# Design review: an antibody Fv against an Elizabethkingia transcriptional regulator

The target is a winged helix-turn-helix transcriptional regulator from Elizabethkingia, possibly a single domain of it: MRTTSIIANKAINKESIYDRIIKGLTKIKKGSFRDIAEASGLSEQQVWKRLSELERMGMIEYTDEIRICKISGRSVGVWRLL

The starting design is an antibody Fv: VH: QVQLTESGPGLVAPSQSLSITCTVSGFSLTRYQVHWVRQPPGKGLEWLVVIVSNGDTAYNSALKSRLSISKDNSKSQVFLKMNSLQTDDTAMYYCARLLSSNYWGQGTTLTVSS VL: DIELTQSPATLSVTPGDSVSLSCRASQSVRNFLHWYQQKSHESPRLLIKYADSLVSGIPSRFSGSGSGTDFTLSINSVETEDFGMYFCQQAFMFPFTFGGGTKLEIK

Computed backbone of the complex, before any changes:
């Protein structure tokens, strides 16, 4: 009983995060994971793993554009809705 | 149809400055980044600098104090400047798009010699 | 800066041989590792992107593998047009960096 409720809650929470990401990306048209997090009202940690999941689902894709993360120096890709 | 073409001075004296222009066609500088890469004669590739679509830049750590990059989106041009040239700056200089849609110019040779 | 070390520096082989070229990164670049071929007096040509994705128009005898810090470019049955320089390049973190190259030459 409790285990089933926890699994159901995790599934619902994850779909809510997906919906917020899609809404955020719709507003900005394209963005890095950081831009998406800001537009979605989510933390960067909440967003970055979900993007690969949404990509595998066929909902979003990388563009050939990049951004420079000024804090880490990383090259980060820019995502768009499919 | 994507093309990048470098043009530069060819020969420059030591201590002078380099200015090279990359003219692009077939894509917009408002959407794609452009990199500069050099290759000394008989040696490997050395990444120099990028300017990304929003105008942000990143530089080679060892050359950062001598390099600058800028662009004019409306003219489809990217400009590389390097100060205080020495003979070991002699190389082929390329502009390129390096990611999944990878395109290179033909390169322009810079010789630094007195 | 992320250092890429390619080995061996030179491979001398006969056409028809199969070869593997190594690229090692000083820290993880995940799958943001690309392989280029450069023939004499030419611009580099991208062969493999993202460690293992063959670029359109590149012969299927080329393949890539690895992730993190250890990467391999493989050429199955080397052909005469394959001789030249091979470079790995990381696109994980600025500044981008290239490996020192492996020369593939005819024995």
């Amino acid at each position: 009983m409790r285990t089933t409720s926890i699994i159901a809650n995790k599934a619902i929470n994850k779909e809510s995060i997906y919906d917020r990401i899609i809404k955020g990306l719709t507003k900005i048209k394209k963005g890095s994971f950081r831009d998406i997090a800001e537009a979605s009202g989510l933390s960067e940690q909440q967003v970055w793993k979900r993007l690969s999941e949404l990509e595998r689902m066929g909902m979003i894709e990388y563009t050939d554009e990049i951004r420079i993360c000024k804090i880490s120096g990383r090259s980060v890709g820019v995502w768009r809705l499919l | 149809q994507v093309q990048l073409t470098e043009s530069g001075p060819g020969l420059v004296a030591p201590s002078q400055s380099l200015s090279i222009t990359c003219t692009v066609s077939g894509f917009s500088l408002t959407r794609y980044q452009v990199h500069w890469v050099r290759q000394p004669p008989g040696k490997g590739l050395e990444w120099l600098v990028v300017i990304v679509s929003n105008g942000d830049t990143a530089y080679n750590s060892a050359l950062k104090s001598r390099l600058s990059i800028s662009k004019d989106n409306s003219k489809s041009q990217v400009f590389l400047k390097m100060n205080s040239l020495q003979t070991d700056d002699t190389a082929m200089y390329y502009c390129a798009r390096l990611l999944s849609s990878n395109y290179w110019g033909q390169g322009t040779t810079l010789t630094v010699s007195s | 800066d992320i250092e890429l070390t390619q080995s061996p520096a030179t491979l001398s082989v006969t056409p028809g041989d199969s070869v593997s070229l190594s690229c090692r990164a000083s820290q993880s670049v995940r799958n943001f590792l690309h392989w280029y071929q450069q023939k004499s007096h030419e611009s580099p040509r991208l062969l493999i992107k993202y460690a293992d994705s063959l670029v359109s128009g590149i012969p299927s005898r080329f393949s890539g593998s690895g992730s993190g810090t250890d990467f391999t470019l493989s050429i199955n049955s080397v052909e005469t047009e394959d001789f030249g320089m091979y470079f790995c390049q990381q696109a994980f973190m600025f500044p981008f960096t290239f490996g020192g190259g492996t020369k593939l030459e005819i024995k």

Binder residues carry the prefix H: for the heavy chain or L: for the light chain, and target residues carry none. Numbering is sequential along each chain. All structures and outcomes here are computer predictions, not laboratory measurements.

The site runs through the target's strands and loops from Tyr62 to Ser75. At the start, the heavy chain faces Asp64, Glu65, Arg67 and Lys70, the light chain's CDR-L3 lies along Gly73, Arg74 and Ser75, and both chains touch Ile66 and Ile68. Each trial modifies the parent sequence, meaning the best design up to that point, and is compared with it.

## Trial 1: H:Asn54 to threonine, L:Phe96 to leucine

For the binder carrying both substitutions, predicted association with the target is disfavored relative to the parent sequence. Originally, H:Asn54 in CDR-H2 grazes Arg67 and L:Phe96 in CDR-L3 rests against Ser75. The variant cannot be placed reliably, and neither substitution can be singled out.

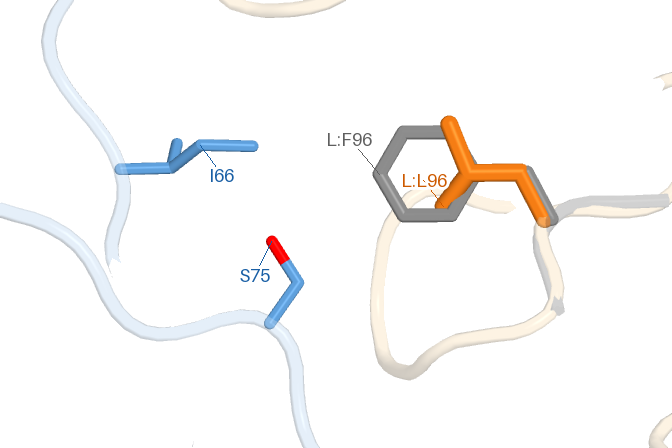
Leucine at L:96 is overlaid on the earlier pose near Ile66 and Ser75, with the old side chain gray, the new one orange and target residues blue. In every panel, a dashed line is a polar contact in that particular model; only those that persist from model to model count as bonds in the text.

## Trial 2: H:Leu98 to glycine

This variant's predicted grip on the target is tighter than before. The CDR-H3 leucine has no consistent contact, and glycine only brushes Asp64. Elsewhere, H:Gln33 gains contact with Glu65 and L:Phe96 with Ile66, while H:Leu99 leaves Ile66. Removing the side chain may let the loops settle differently. Glycine joins the parent sequence.

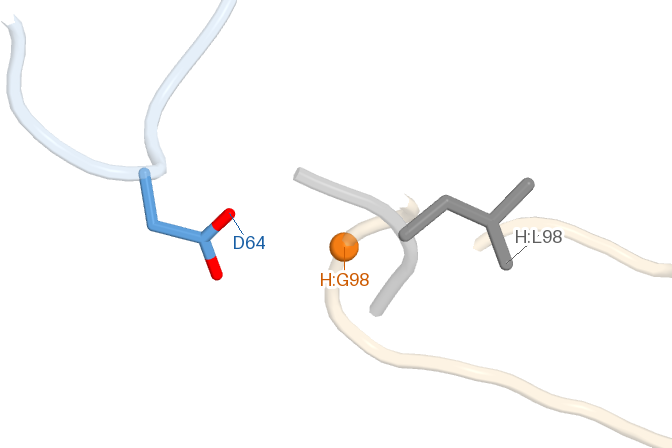
Glycine at H:98 is shown near Asp64, with the old binder overlaid on the new pose.

## Trial 3: H:Gln33 to aspartate, H:Val52 to threonine

With these substitutions, predicted affinity rises. At H:33 in CDR-H1, aspartate keeps glutamine's hydrogen bond to the Ile66 backbone, loses the one to the Asp64 backbone, and lies against the like-charged Glu65. In CDR-H2, threonine touches Ile68 as valine does, while H:Ser53 gains a hydrogen bond to Glu65, H:Asn54 meets Arg67 and H:Ala58 meets Ile68. Better seating of that loop may contribute, but this trial cannot divide the credit. Both substitutions carry forward.

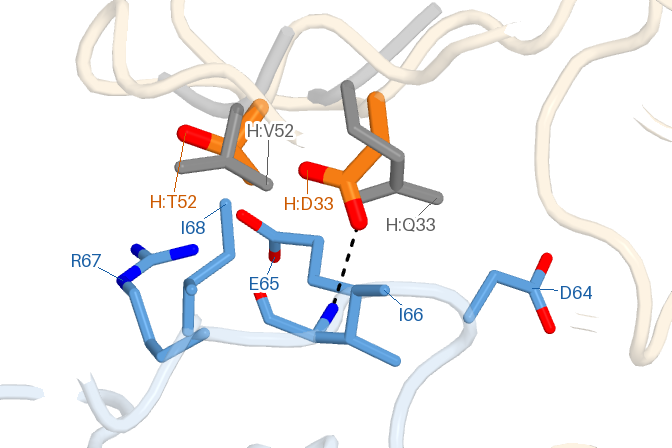
Aspartate at H:33 and threonine at H:52 are shown with target residues Asp64 through Ile68.

## Trial 4: H:Asp33 to glutamine

Predicted association is strongly disfavored by this reversal. Glutamine bonds to the backbones of both Asp64 and Ile66, yet the H:Asn54 and H:Ala58 contacts disappear, as does the backbone hydrogen bond between L:Phe92 and Ser75. This isolates aspartate as valuable alongside H:Thr52. Its shorter side chain may allow a better overall fit despite the neighboring negative charge.

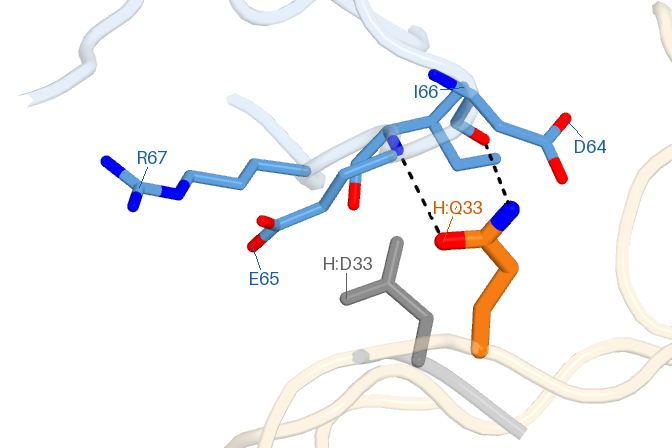
Glutamine at H:33 is shown with Asp64, Glu65, Ile66 and Arg67.

## Trial 5: H:Ser101 to tyrosine

The tyrosine variant's modelled grip is much looser. Serine in CDR-H3 lightly touches Asp64, whereas tyrosine finds no lasting partner, and the L:Phe92 backbone loses its hydrogen bond to Arg74. A bulky ring may fit poorly here, though the contacts hardly explain so large a drop.

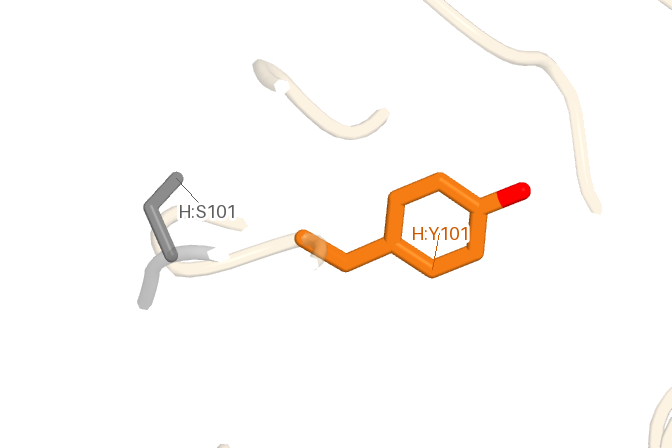
Tyrosine at H:101 is shown with the old binder overlaid on the new pose and no target residue close enough to draw.

## Trial 6: L:Phe92 to leucine, L:Phe94 to methionine

When both substitutions enter CDR-L3, predicted affinity falls sharply. L:Phe92 lies against Arg74 and bonds to the Ser75 backbone, but leucine only skims those residues. L:Phe94 touches Ile66, Ile68, Arg74 and Ser75 and makes a backbone hydrogen bond with Gly73, of which methionine retains only the Ile68 contact. Flat rings probably help hold this loop against the strand, although their separate contributions are unresolved.

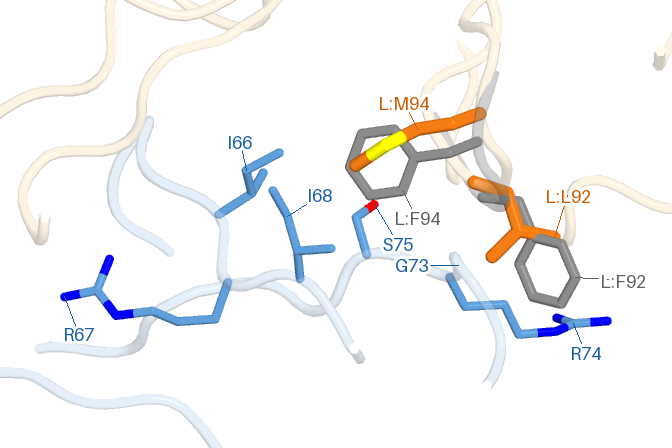
Leucine at L:92 and methionine at L:94 are shown with Ile66, Ile68, Gly73, Arg74 and Ser75.

## Trial 7: L:Arg30 to tyrosine

Predicted association is on par with the parent sequence. The CDR-L1 arginine sits near the like-charged Arg74, and tyrosine makes no persistent contact. Any relief from repulsion may be offset as Arg74 loses its contact with L:Met93 and its hydrogen bond to the L:Phe92 backbone. Arginine stays.

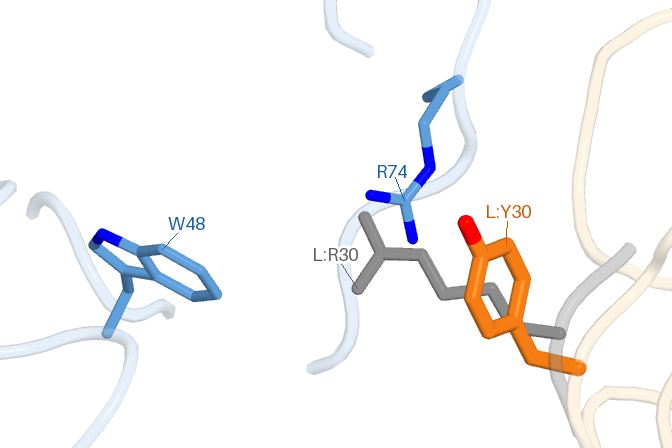
Tyrosine at L:30 is shown with Trp48 and Arg74.

## Trial 8: L:Phe94 to tyrosine

This variant's predicted grip is far looser than before. Phenylalanine nestles among Ile66, Ile68, Arg74 and Ser75, while the tyrosine variant has no dependable binding position. The only addition is a hydroxyl, which suggests a snug spot with little room for extra bulk or polarity.

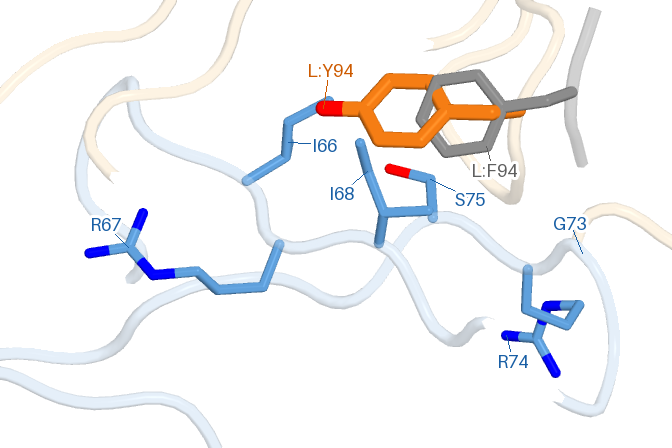
Tyrosine at L:94 is overlaid on the earlier pose near Ile66, Ile68, Arg74 and Ser75.

## Trial 9: H:Asp33 to methionine, L:Phe92 to aspartate

With this pair, computed affinity falls steeply. Methionine touches Glu65 and Ile66 but lacks aspartate's hydrogen bond to the Ile66 backbone. L:Asp92 trades ring packing for a salt bridge with Arg74, and L:Arg30, L:Phe32 and L:Ala91 gain contacts with Ser75. Meanwhile, H:Asn54, H:Ala58 and L:Phe96 lose contacts with Arg67, Ile68 and Ser75, respectively. Either substitution could be responsible, and the new salt bridge does not rescue the pair.

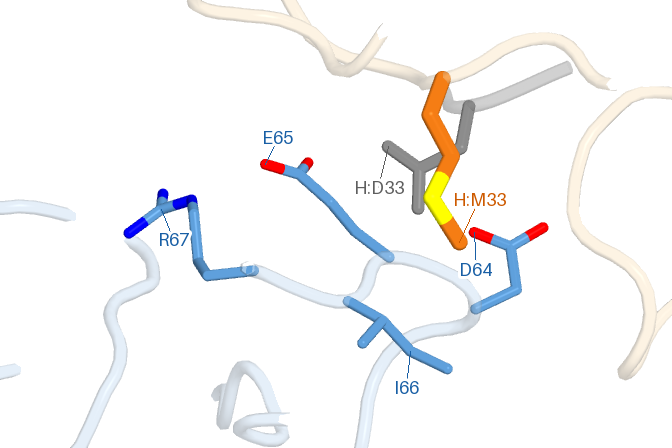
Methionine at H:33 is shown with Asp64, Glu65, Ile66 and Arg67.

## Trial 10: H:Asp33 to phenylalanine

Predicted association is heavily disfavored, and the variant's placement is uncertain. The ring cannot reproduce aspartate's hydrogen bond to the Ile66 backbone. Glutamine makes that bond and also fares poorly, however, so size or the missing negative charge is a likelier common cause.

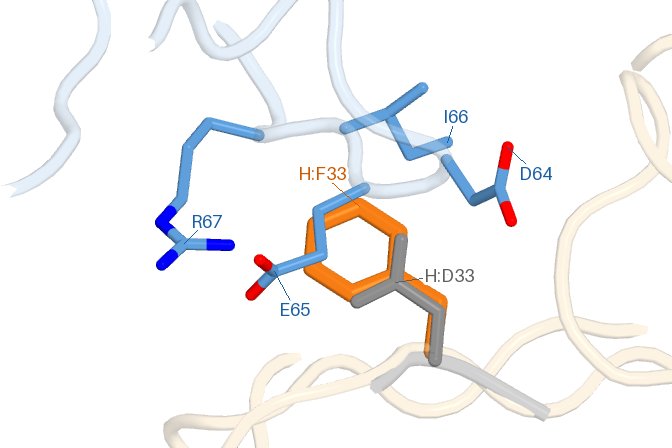
Phenylalanine at H:33 is overlaid on the earlier pose near Asp64, Glu65, Ile66 and Arg67.

## Trial 11: H:Ser101 to alanine, L:Phe94 to tryptophan

The double variant's modelled grip is much looser, with no trustworthy docking arrangement. Alanine removes a hydroxyl near Asp64, and tryptophan enlarges the ring beside Ile66 and Ile68. Crowding at L:94 would agree with the tyrosine result, but alanine may also contribute.

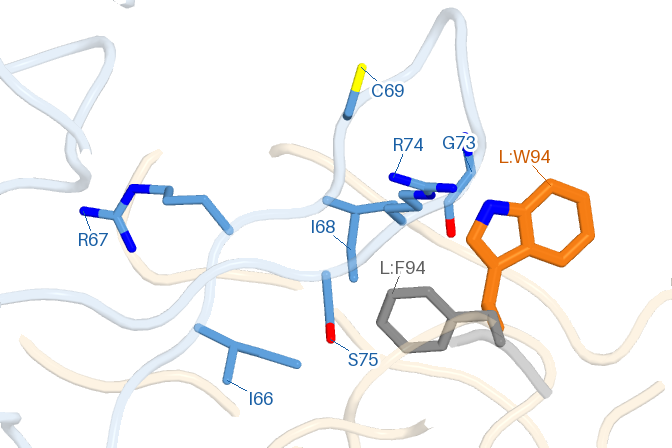
Tryptophan at L:94 is shown with Ile66, Ile68, Gly73, Arg74 and Ser75.

## Trial 12: H:Arg31 to serine, L:Met93 to tryptophan

With both in place, predicted affinity rises. In CDR-H1, position H:31 keeps its backbone hydrogen bond to Lys30 while shedding a positive charge near that lysine. In CDR-L3, tryptophan takes over methionine's contact with Arg74, and its broad ring may suit the arginine better. The L:Ala91 backbone gains a hydrogen bond to Ser75 as the L:Phe92 backbone loses one to Arg74. Either substitution could supply the gain, and both enter the parent sequence.

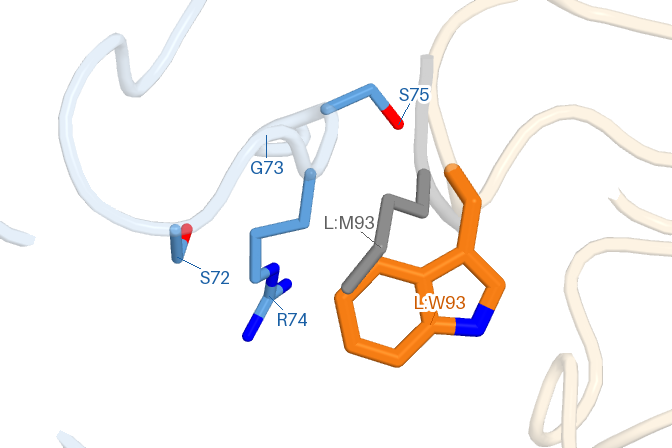
Tryptophan at L:93 is shown with Ser72, Gly73, Arg74 and Ser75.

## Trial 13: L:Phe96 to serine

Predicted association is strongly disfavored relative to the parent sequence. Phenylalanine spans Ile66 and Ser75, and the serine variant cannot be positioned with any certainty. Together with the leucine-containing pair in trial 1, this suggests that the space needs a full aromatic ring.

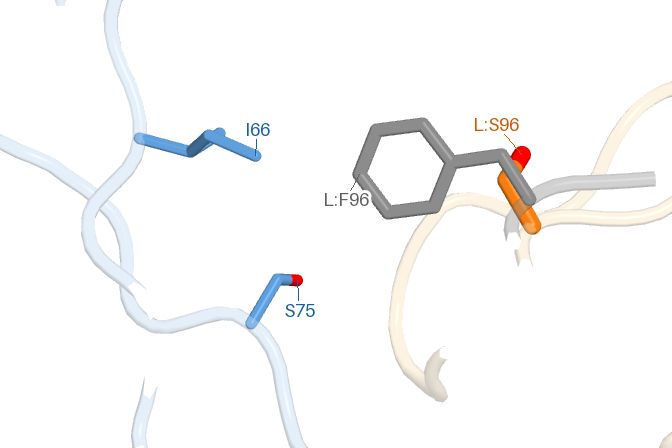
Serine at L:96 is shown with Ile66 and Ser75.

## Trial 14: H:Ser53 to glycine

The glycine variant's expected grip is looser than before. Serine in CDR-H2 hydrogen-bonds to both Glu65 and Arg67, whereas glycine holds neither, and H:Asp56 loses contact with Ile68. The small hydroxyl side chain appears to anchor this loop.

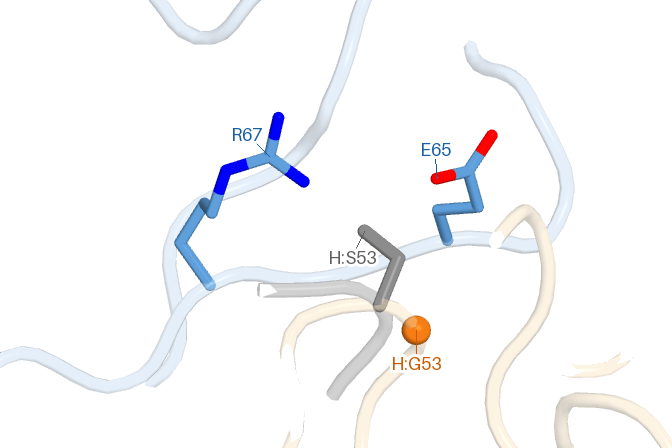
Glycine at H:53 is shown with Glu65 and Arg67.

## Trial 15: H:Tyr32 to alanine

With alanine in this CDR-H1 position, predicted affinity rises. Tyrosine rests against Asp64, while alanine only grazes Glu65. The contacts do not explain the gain, though a large ring may be an awkward neighbor for this acidic loop. Alanine carries forward.

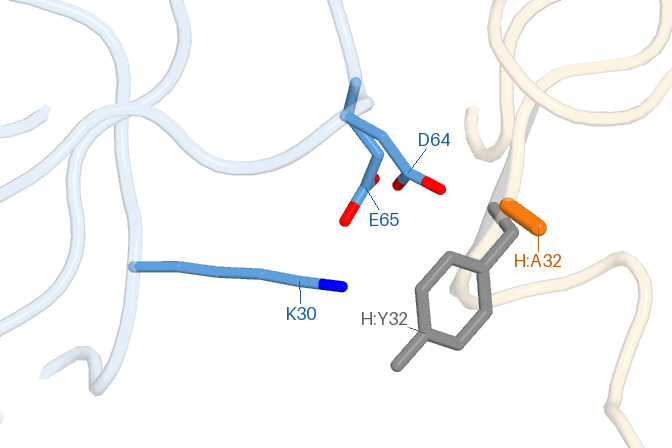
Alanine at H:32 is shown with Lys30, Asp64 and Glu65.

## Trial 16: H:Thr52 to valine

Predicted association is on par with the parent sequence. Valine keeps threonine's Ile68 contact, and both it and L:Phe96 gain contact with Ile66. In exchange, H:Asn54 leaves Arg67, and H:Asp56 loses its Ile68 contact and Lys70 salt bridge. Threonine stays, but the tie points to H:Asp33 as the main contributor in trial 3.

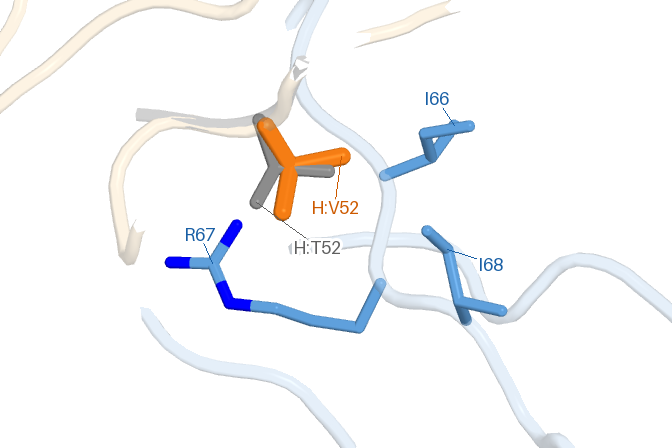
Valine at H:52 is shown with Ile66, Arg67 and Ile68.

## Trial 17: H:Ser53 to tyrosine

This variant's predicted grip is far looser. Tyrosine leans against Arg67 but loses serine's hydrogen bonds to Glu65 and Arg67, and H:Asn54 also loses Arg67. As with glycine, the missing bonds are a plausible cause, perhaps compounded here by bulk.

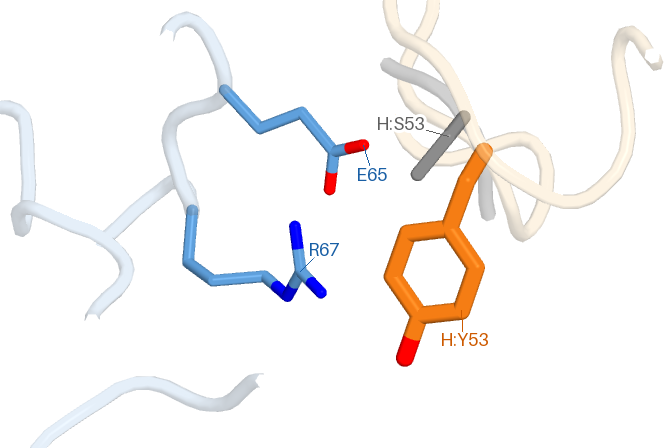
Tyrosine at H:53 is shown with Glu65 and Arg67.

## Trial 18: H:Thr52 to isoleucine, L:Tyr50 to phenylalanine

With these substitutions, predicted affinity holds. Isoleucine reaches Ile66 and Arg67 as well as Ile68, and L:Phe96 gains Ile66. However, H:Ser53 and H:Asn54 lose Arg67, and H:Asp56 loses Ile68, so the changes may cancel. In CDR-L2, either ring at L:50 rests against Tyr62. Neither substitution is kept.

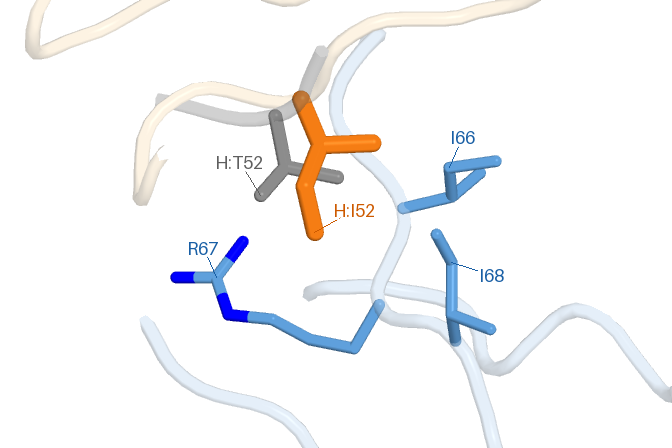
Isoleucine at H:52 is shown with Ile66, Arg67 and Ile68.

## The resulting design

The best design overall comes from trial 15: VH: QVQLTESGPGLVAPSQSLSITCTVSGFSLTSADVHWVRQPPGKGLEWLVVITSNGDTAYNSALKSRLSISKDNSKSQVFLKMNSLQTDDTAMYYCARGLSSNYWGQGTTLTVSS VL: DIELTQSPATLSVTPGDSVSLSCRASQSVRNFLHWYQQKSHESPRLLIKYADSLVSGIPSRFSGSGSGTDFTLSINSVETEDFGMYFCQQAFWFPFTFGGGTKLEIK

It carries H:Ser31, H:Ala32, H:Asp33, H:Thr52, H:Gly98 and L:Trp93. It is predicted to bind far better than the starting design, and its interface is modelled with confidence. Here H:Asp33 also forms a salt bridge with Arg67, which may help explain its advantage over the uncharged alternatives.

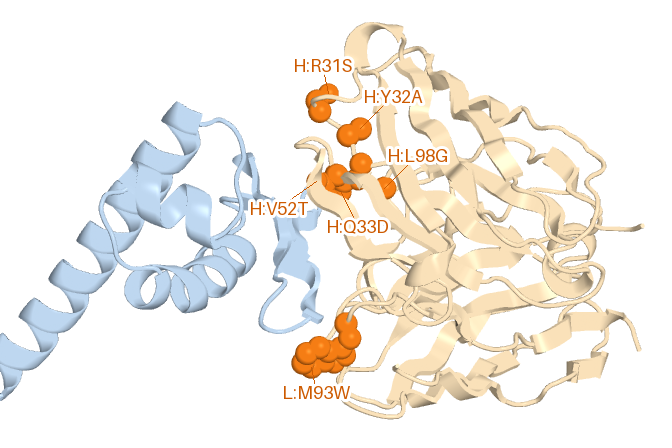
The final complex is shown with the target pale blue, the binder pale orange and side chains that differ from the start as orange spheres.

## What this target wants from a binder

The predictions favor an aromatic CDR-L3. L:Phe94 covers Ile66 and Ile68 while its backbone pairs with Gly73, and L:Phe96 sits against Ser75. L:Phe92 and L:Trp93 lie against Arg74, although each is tested only in paired substitutions.

Along Glu65 and Arg67, the predictions favor short polar side chains, specifically aspartate at H:33 and serine at H:53. H:Arg97 and H:Ser101 engage Asp64, and H:Asp56 pairs with Lys70. Small residues are preferred at H:32 and H:98, while threonine, valine and isoleucine all appear acceptable at H:52 beside Ile68.

The changes to avoid, on these predictions, are larger uncharged residues at H:33, tyrosine at H:53 or H:101, removing the H:53 side chain, and replacing phenylalanine at L:94 or L:96. An extra hydrogen bond, a new salt bridge or the removal of a like-charge pairing is not enough by itself to improve predicted binding, and each is best judged by how the rest of the interface settles around it.